# Sequence changes in a minibinder against a Telluribacter response regulator

The target is a response regulator from Telluribacter.

Target sequence: MINQILYVDDDSTAQSLFNLVNKKAAFAKEVLFATSGQQVLDFYEQLLLKLPAISPLYPELLFIDLVMPIMDGWELLDTWVSKYLPAFPATQVIIISSSINPADRAKVAHYPCVLDFISKPATVPLLNEIRLKVQKS

Starting binder sequence: PDDPEDLLRRLLRKFRRWLRDGGGSDPAEARRQFLAELRAIVELFEDDGDNSEEEPERFYEIVEEFREELRRFERQ

This is the structural model for those sequences.
């Protein structure tokens, strides 16, 4: 069972659905939710401020919705990779999107930290597949 | 609380609001997304209640209402 994940999506219905699917799959012990890319960056900045004196626990997986207002998932990913990935290298990214287009799928290949690209809504079988990929890494 | 019936009602309200607001820029994509979320909610509900002698007819009435509205969604 994964200890902690962070899921960013501006859609509260999507977050609630993910929460139920997570419980059904027994996927993660704790799911933290953010409603904007800035909230994710703020979360990781708080963790960064504790280093090196404190080595905090941090999310094993970061789920990013691509389509969000103000800061979309790609902008979030670029900033997070630049600023926070070096300090928190065990976090792996899952891109989750209602859009399944070849351009987005091809773009994901340029980010080694991205473990998977899945379509919304997440399902129990999809989370089970992700758990297997986390264990193989 | 997060349960499938509550989530179903929230999703239907979201769909009706989306219709009133003019249906967005990509109606076919939006309809597909609503249908996918509806299916996921139904699966969660059926998993919870598979062994129940008592079926909440209200839940399935809302599901059928939602499916009918999705089928009738107009594109002028």
């Amino acid at each position: 069972m994964i200890n902690q994940i962070l899921y960013v999506d501006d859609d509260s219905t999507a977050q609630s659905l993910f929460n139920l699917v997570n419980k059904k799959a027994a996927f993660a012990k704790e799911v933290l939710f953010a409603t904007s890319g800035q909230q994710v960056l703020d979360f990781y900045e708080q963790l960064l401020l504790k280093l090196p004196a404190i080595s905090p626990l941090y999310p094993e997986l970061l789920f990013i919705d691509l389509v969000m207002p103000i800061m979309d998932g790609w902008e979030l990913l670029d900033t997070w990779v630049s600023k926070y990935l070096p300090a928190f290298p065990a976090t792996q990214v899952i891109i989750i999107s209602s859009s399944i287009n070849p351009a987005d799928r091809a773009k994901v290949a340029h980010y080694p930290c991205v473990l998977d690209f899945i379509s919304k809504p997440a399902t129990v079988p999809l989370l089970n597949e992700i758990r297997l990929k986390v264990q193989k890494s | 609380p997060d349960d499938p019936e509550d989530l179903l009602r929230r999703l239907l309200r979201k769909f009706r609001r989306w219709l009133r607001d003019g249906g967005g820029s990509d109606p076919a994509e939006a309809r597909r997304q609503f249908l996918a979320e509806l299916r996921a909610i139904v699966e969660l509900f059926e998993d919870d209640g598979d062994n129940s002698e008592e079926e909440p007819e209200r839940f399935y009435e809302i599901v059928e209402e939602f499916r009918e509205e999705l089928r009738r969604f107009e594109r002028q």

All structures and outcomes here are computed: each verdict comes from a prediction of the interface, not from an experiment.

Step 1. K14L+Q33S alters two helices of the starting binder. K14, in helix 1, forms a salt bridge with target D11, while Q33, in helix 2, rests against target S98. The pair is predicted to be strongly deleterious, so the starting design remains the current lead. The variant cannot be placed reliably on the target. Losing the charge that complements target D11 is a plausible cause, although the shorter side chain at 33 may also contribute.

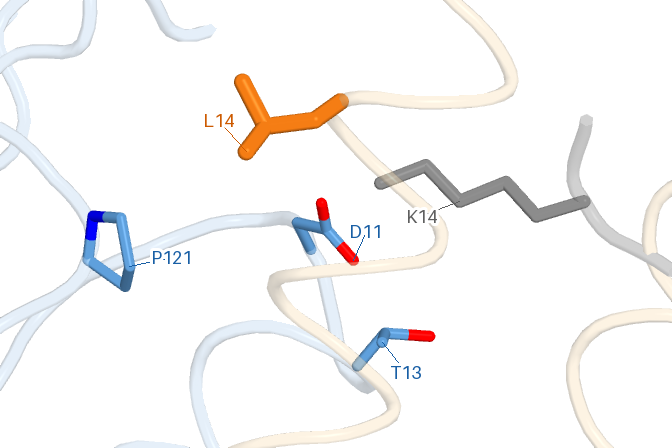
K14L near target D11, T13 and P121, overlaid on the earlier pose, with the old side chain gray, the new one orange and target residues blue. In every panel, a dashed line is a polar contact in that particular model; some don't hold up in repeat predictions, and the text doesn't count them.

Step 2. In L7E+E29K+D47A, the helix 1 residue L7 starts out against target T13, S16 and L17. On helix 2, E29 grazes target S98 and S99, and D47 leans on target K24. Binding is predicted to weaken greatly, and no well-defined complex emerges. A carboxylate beside the target's leucine is probably costly to desolvate, but the three changes cannot be separated.

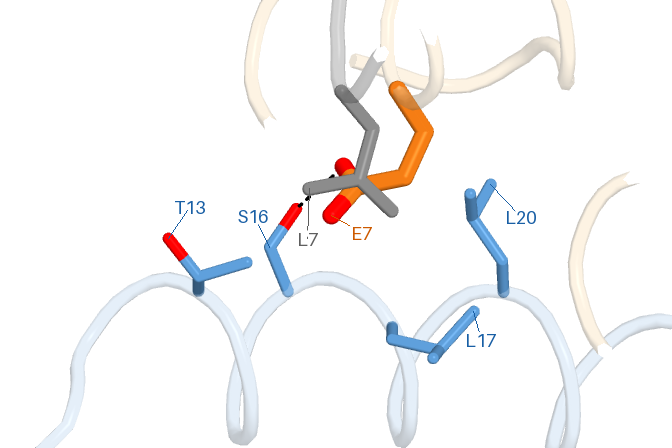
L7E beside target T13, S16, L17 and L20.

Step 3. L7N changes only the leucine that meets target T13, S16 and L17. The predicted effect is severely deleterious, again leaving the binding mode uncertain. Asparagine is close to leucine in size but polar, which suggests that this site needs a nonpolar surface.

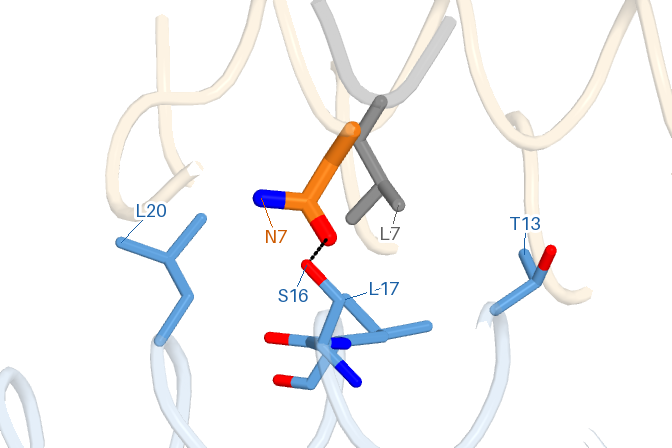
L7N with target T13, S16, L17 and L20.

Step 4. E37M+L44M places two methionines in helix 2. E37 touches target L17 and lies near the like charge of target D11, while L44 sits against target L20, V21 and K24. A large loss of binding is predicted. M37 retains target L17, and M44 keeps target L20 and K24, adding a backbone hydrogen bond to the latter, but loses target V21. Binder P4 gains contact with target L20. A poorer fit at 44 may outweigh any relief of repulsion, though either change could be responsible.

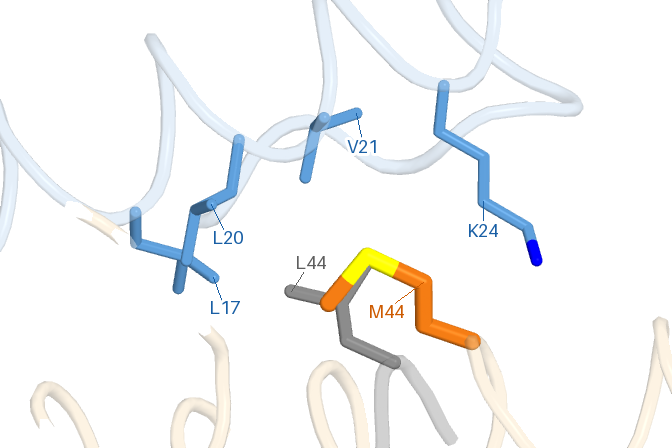
L44M among target L17, L20, V21 and K24.

Step 5. D48E lengthens a binder loop residue that forms a salt bridge with target K24. It is predicted to be neutral and is not kept. E48 makes no lasting contact, and binder A40 loses target P121, but binder D47 now pairs with target K24. The neighbouring acid appears to compensate.

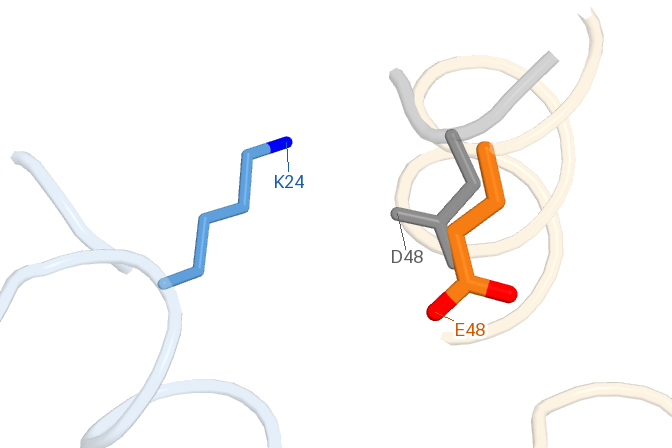
D48E and target K24.

Step 6. D3I+A36E+E37D combines a change at D3, a loop residue that skims target L20, with two in helix 2. There, A36 only brushes target P121, and E37 lies on target L17 near target D11. The combination is predicted to weaken binding sharply and gives no dependable arrangement. An extra acid near target P121, or a shorter reach toward target L17, might spoil the packing of helix 2.

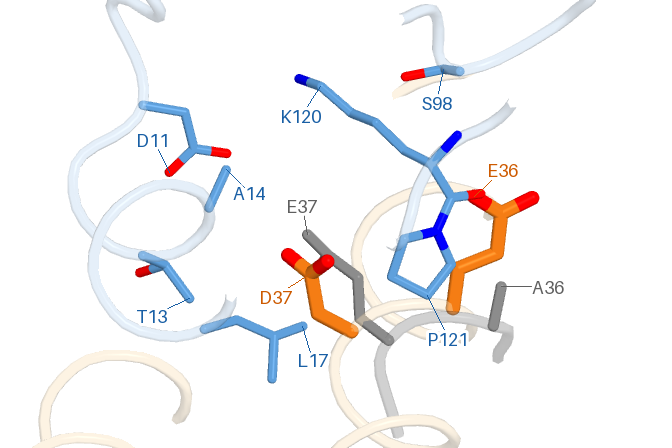
E37D and A36E with target residues including D11, L17 and P121.

Step 7. D3I is now made alone, at the fringe of target L20. Predicted binding is essentially unchanged, and the current lead stands. Isoleucine makes no closer contact than aspartate, while binder D47 gains a salt bridge to target K24. The loss in step 6 therefore probably stems from A36E, E37D or both.

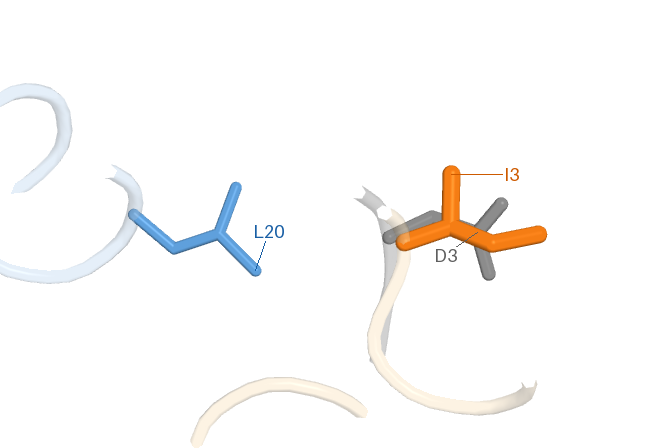
D3I next to target L20.

Step 8. D2Q+L7W replaces the loop residue D2, which hydrogen-bonds to target S16 and touches target L20, along with the leucine facing target T13, S16 and L17. This is predicted to be highly deleterious. No reliable complex is available to inspect, but tryptophan may be too bulky to fit against the target helix. An effect of D2Q is not excluded.

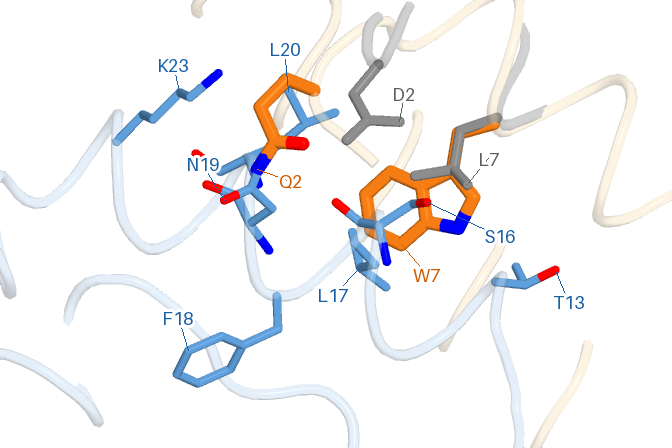
L7W and D2Q overlaid on the earlier pose, near target residues including T13, S16, L17 and L20.

Step 9. D2E extends the acid that contacts target S16 and L20. The prediction is neutral, and the change is not carried forward. E2 keeps the hydrogen bond to target S16 but leaves target L20, so that packing contact seems dispensable.

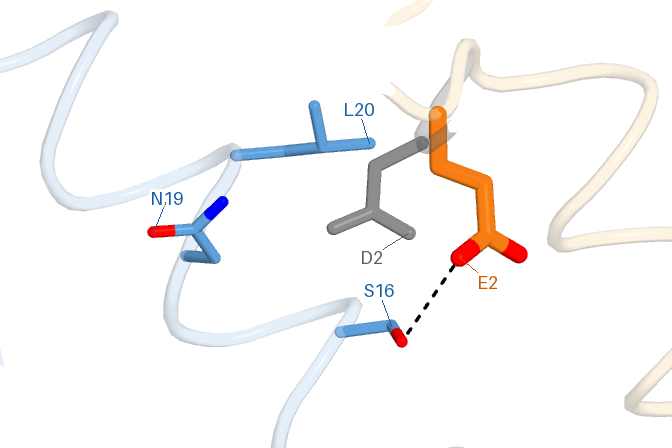
D2E with target S16, N19 and L20.

Step 10. D2V+E37M removes two binder acids, one hydrogen-bonded to target S16 and the other beside target D11 and L17. Together the changes are predicted to weaken binding. V2 touches target S16 without a hydrogen bond, M37 spreads over target T13, A14 and L17, and binder L7 reaches target L20. The lost hydrogen bond may matter, but neither variant containing E37M shows a net benefit from removing the apparent repulsion.

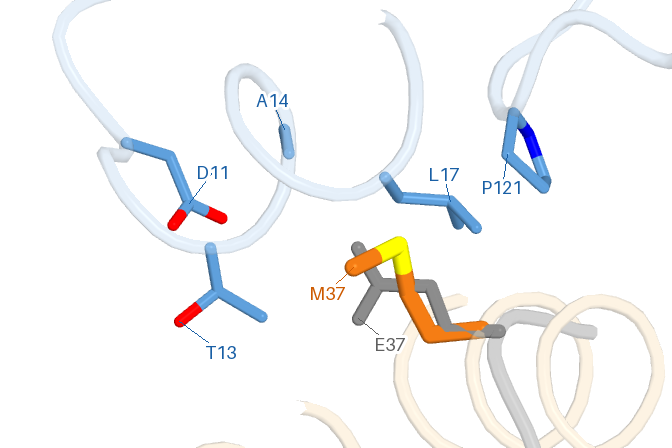
E37M among target D11, T13, A14, L17 and P121.

Step 11. R10G+D47Q affects R10 in helix 1, which hydrogen-bonds to target S16 and the backbone of target S12, and D47, which rests on target K24. The result is predicted to be deleterious. G10 and Q47 make only glancing contact with target T13 and V124, respectively. Binder L7 gains target L20, while binder E37 loses target L17. The missing contacts and glycine's low helix propensity are both plausible causes.

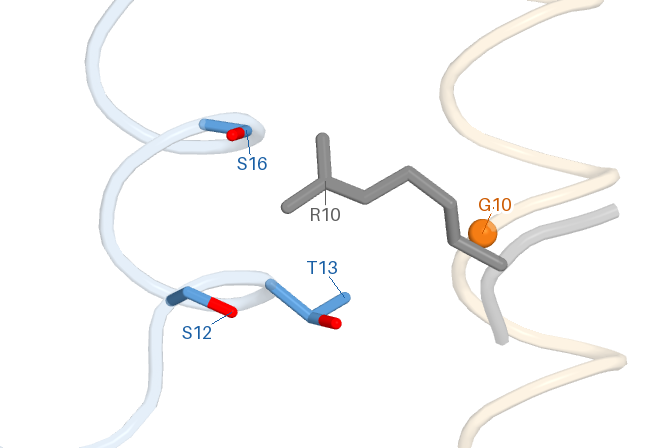
R10G beside target S12, T13 and S16.

Step 12. D3A+L7N+A36M changes the leucine on target T13, S16 and L17, plus two residues at the margins of target L20 and P121. Much weaker binding is predicted, with no settled position for the binder. L7N alone has a similar effect in step 3, and the added changes do not rescue it.

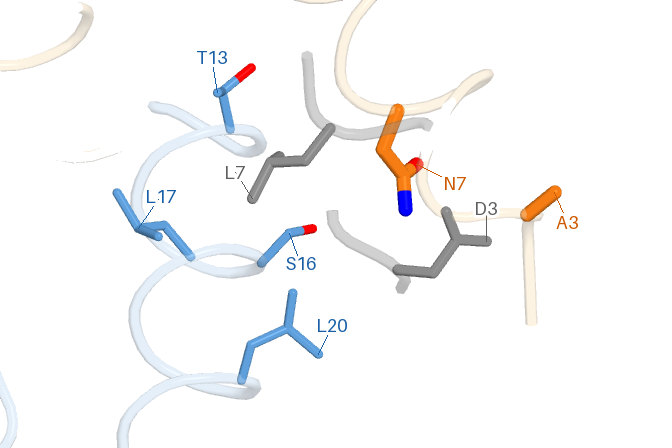
L7N and D3A overlaid on the earlier pose, with target T13, S16, L17 and L20.

Step 13. R10Q puts a shorter, uncharged side chain in place of the arginine bonded to target S12 and S16. It is predicted to be beneficial, and the variant becomes the current lead. Q10 hydrogen-bonds to target T13 and S16, binder L7 gains target L20, and binder K14 gains target T13. Unlike glycine, glutamine preserves side-chain hydrogen bonding and suits a helix, and it may let helix 1 seat better than arginine does.

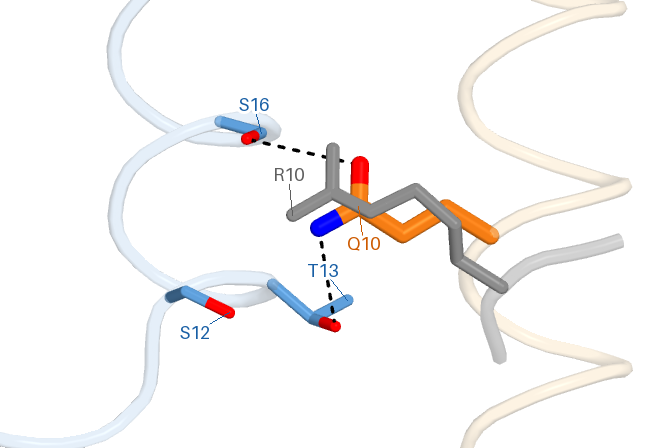
R10Q beside target S12, T13 and S16.

Step 14. L7V+E29Q trims the leucine, now against target S16, L17 and L20, and neutralizes the glutamate at the edge of target S98 and S99. The pair is predicted to strengthen binding, and both changes join R10Q in the current lead. V7 keeps the same partners, and Q29 hydrogen-bonds to the backbone of target S98. Binder Q33 gains a hydrogen bond to the backbone of target K120, and E37 takes over from A36 against target P121. Target T13 loses its hydrogen bond with binder Q10 and its contact with binder K14. A smaller hydrophobe, the new amide or both may help helix 2 settle against the target's loops.

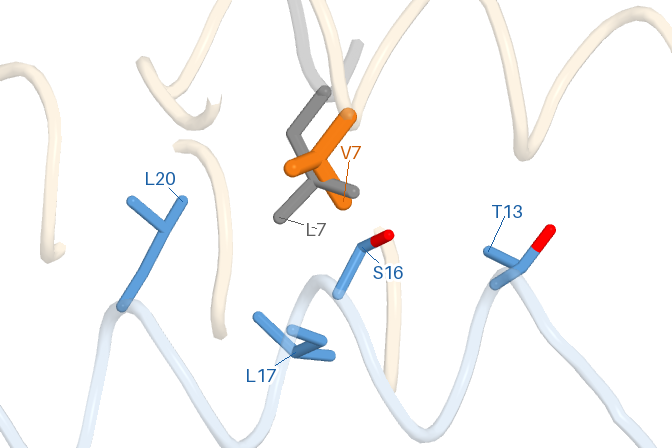
L7V with target T13, S16, L17 and L20.

Step 15. L44P substitutes the helix 2 leucine that covers target L20, V21 and K24. It is predicted to be markedly deleterious. P44 holds only target K24, and binder Q29 loses its bond to target S98. Binder D2, K14 and A36 pick up target K23, T13 and P121, respectively, and binder E37 is no longer close to target D11, but these shifts do not compensate. Proline probably both strips away hydrophobic packing and distorts the helix.

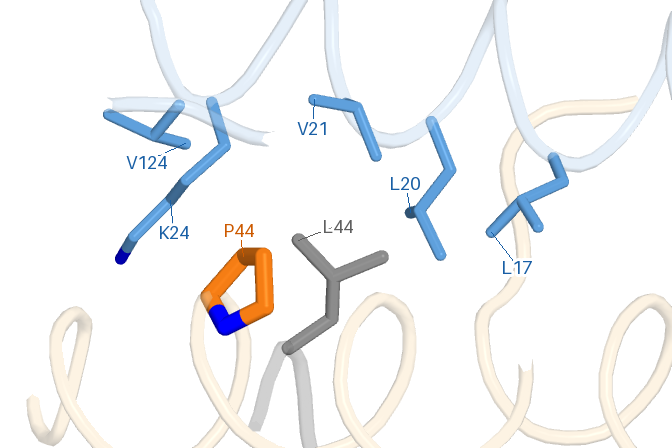
L44P among target L17, L20, V21, K24 and V124.

Step 16. Q29T shortens the binder residue bonded to the backbone of target S98. Little difference in binding is predicted, and the current lead keeps Q29. T29 has no persistent partner, so the hydrogen bond seems to add little. This points indirectly to L7V as the larger contributor in step 14.

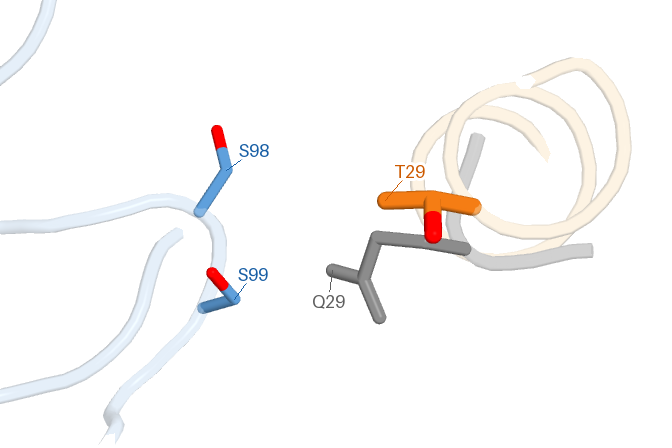
Q29T near target S98 and S99.

Step 17. A40T+E43D+P56K changes A40, which lies against target L17 and P121, and two residues without stable target contacts, E43 in helix 2 and P56 in helix 3. The set is predicted to be beneficial, and all three enter the current lead. T40 touches target L17 but not P121, while D43 and K56 still lack regular partners. These contacts do not explain the gain, and no single change can be credited.

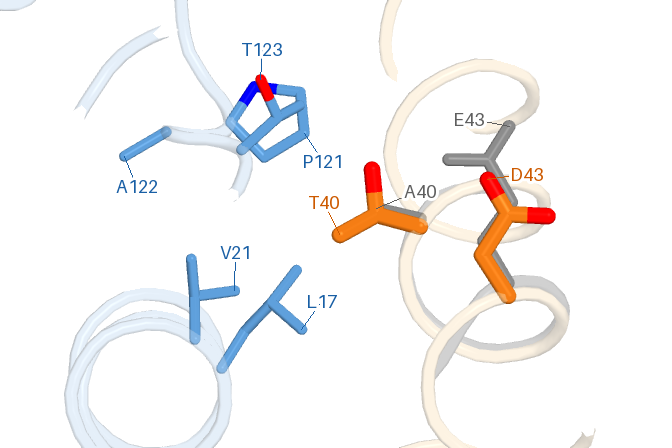
A40T and E43D with target L17, V21, P121, A122 and T123.

Step 18. Q33N+E37I+L44D runs along the contact face of helix 2. Q33 touches target S98 and K120 and bonds to the latter's backbone, E37 meets target L17 and P121 near D11, and L44 covers target L20, V21 and K24. Predicted binding falls steeply, and the binder finds no reliable placement. A charge against the target's leucine and valine is a likely cause, though the other changes may add to it.

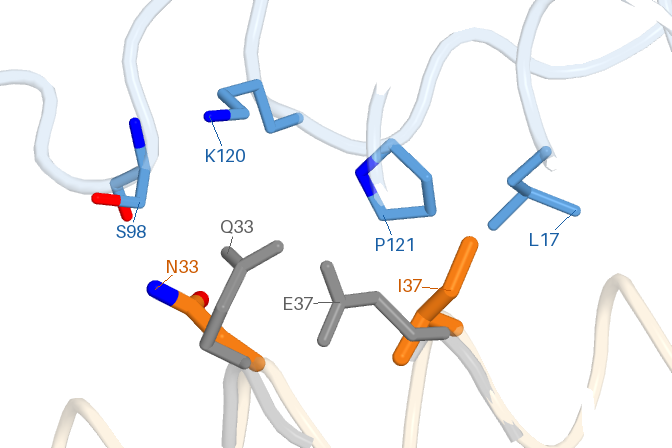
Q33N and E37I overlaid on the earlier pose, with target L17, S98, K120 and P121.

Step 19. D3E+V7S alters the loop acid that skims target L20 and the valine lying on target S16, L17 and L20. The pair is predicted to be strongly deleterious and is discarded. E3 stays peripheral, S7 scarcely reaches target L17 and L20, and binder L44 loses target L20. Since position 3 tolerates isoleucine, the small, polar serine is the likelier cause.

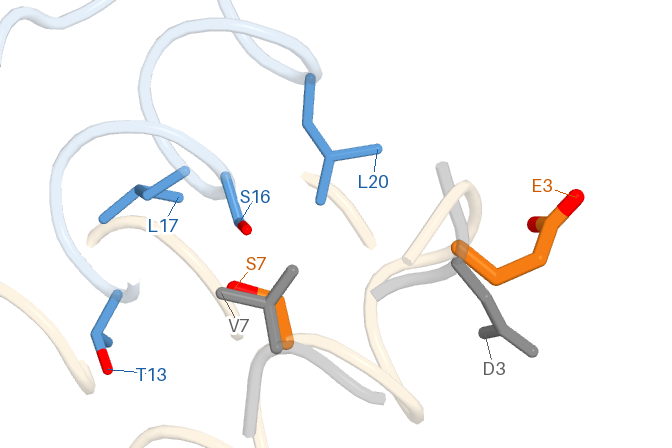
V7S and D3E near target T13, S16, L17 and L20.

The best design overall is that of step 17, carrying L7V+R10Q+E29Q+A40T+E43D+P56K. It is predicted to bind far better than the starting design, and its interface is modelled with confidence.

Final binder sequence: PDDPEDVLRQLLRKFRRWLRDGGGSDPAQARRQFLAELRTIVDLFEDDGDNSEEEKERFYEIVEEFREELRRFERQ

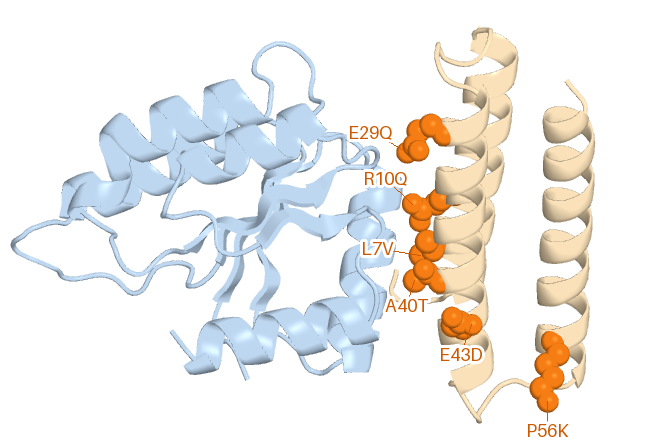
The final complex, with the target pale blue, the binder pale orange and side chains that differ from the start as orange spheres.

The predictions favor a binder that covers target L17, L20 and V21 with compact aliphatic side chains: valine or leucine at binder position 7 and leucine at 44, supported in the final model by P4, T40 and I41. Around this patch they favor glutamine at 10, hydrogen-bonded to target S16. They also support keeping K14 opposite target D11, Q33 against target S98 and K120, and E37 on target L17 and P121 despite the nearby like charge, although these three are only ever changed in combinations. Binder positions 2, 3, 29 and 48 each tolerate the single substitution tried. The clearest things to avoid are a polar residue at 7 and proline at 44. Combined changes also argue against glutamate or tryptophan at 7, glycine at 10, and methionine or aspartate at 44.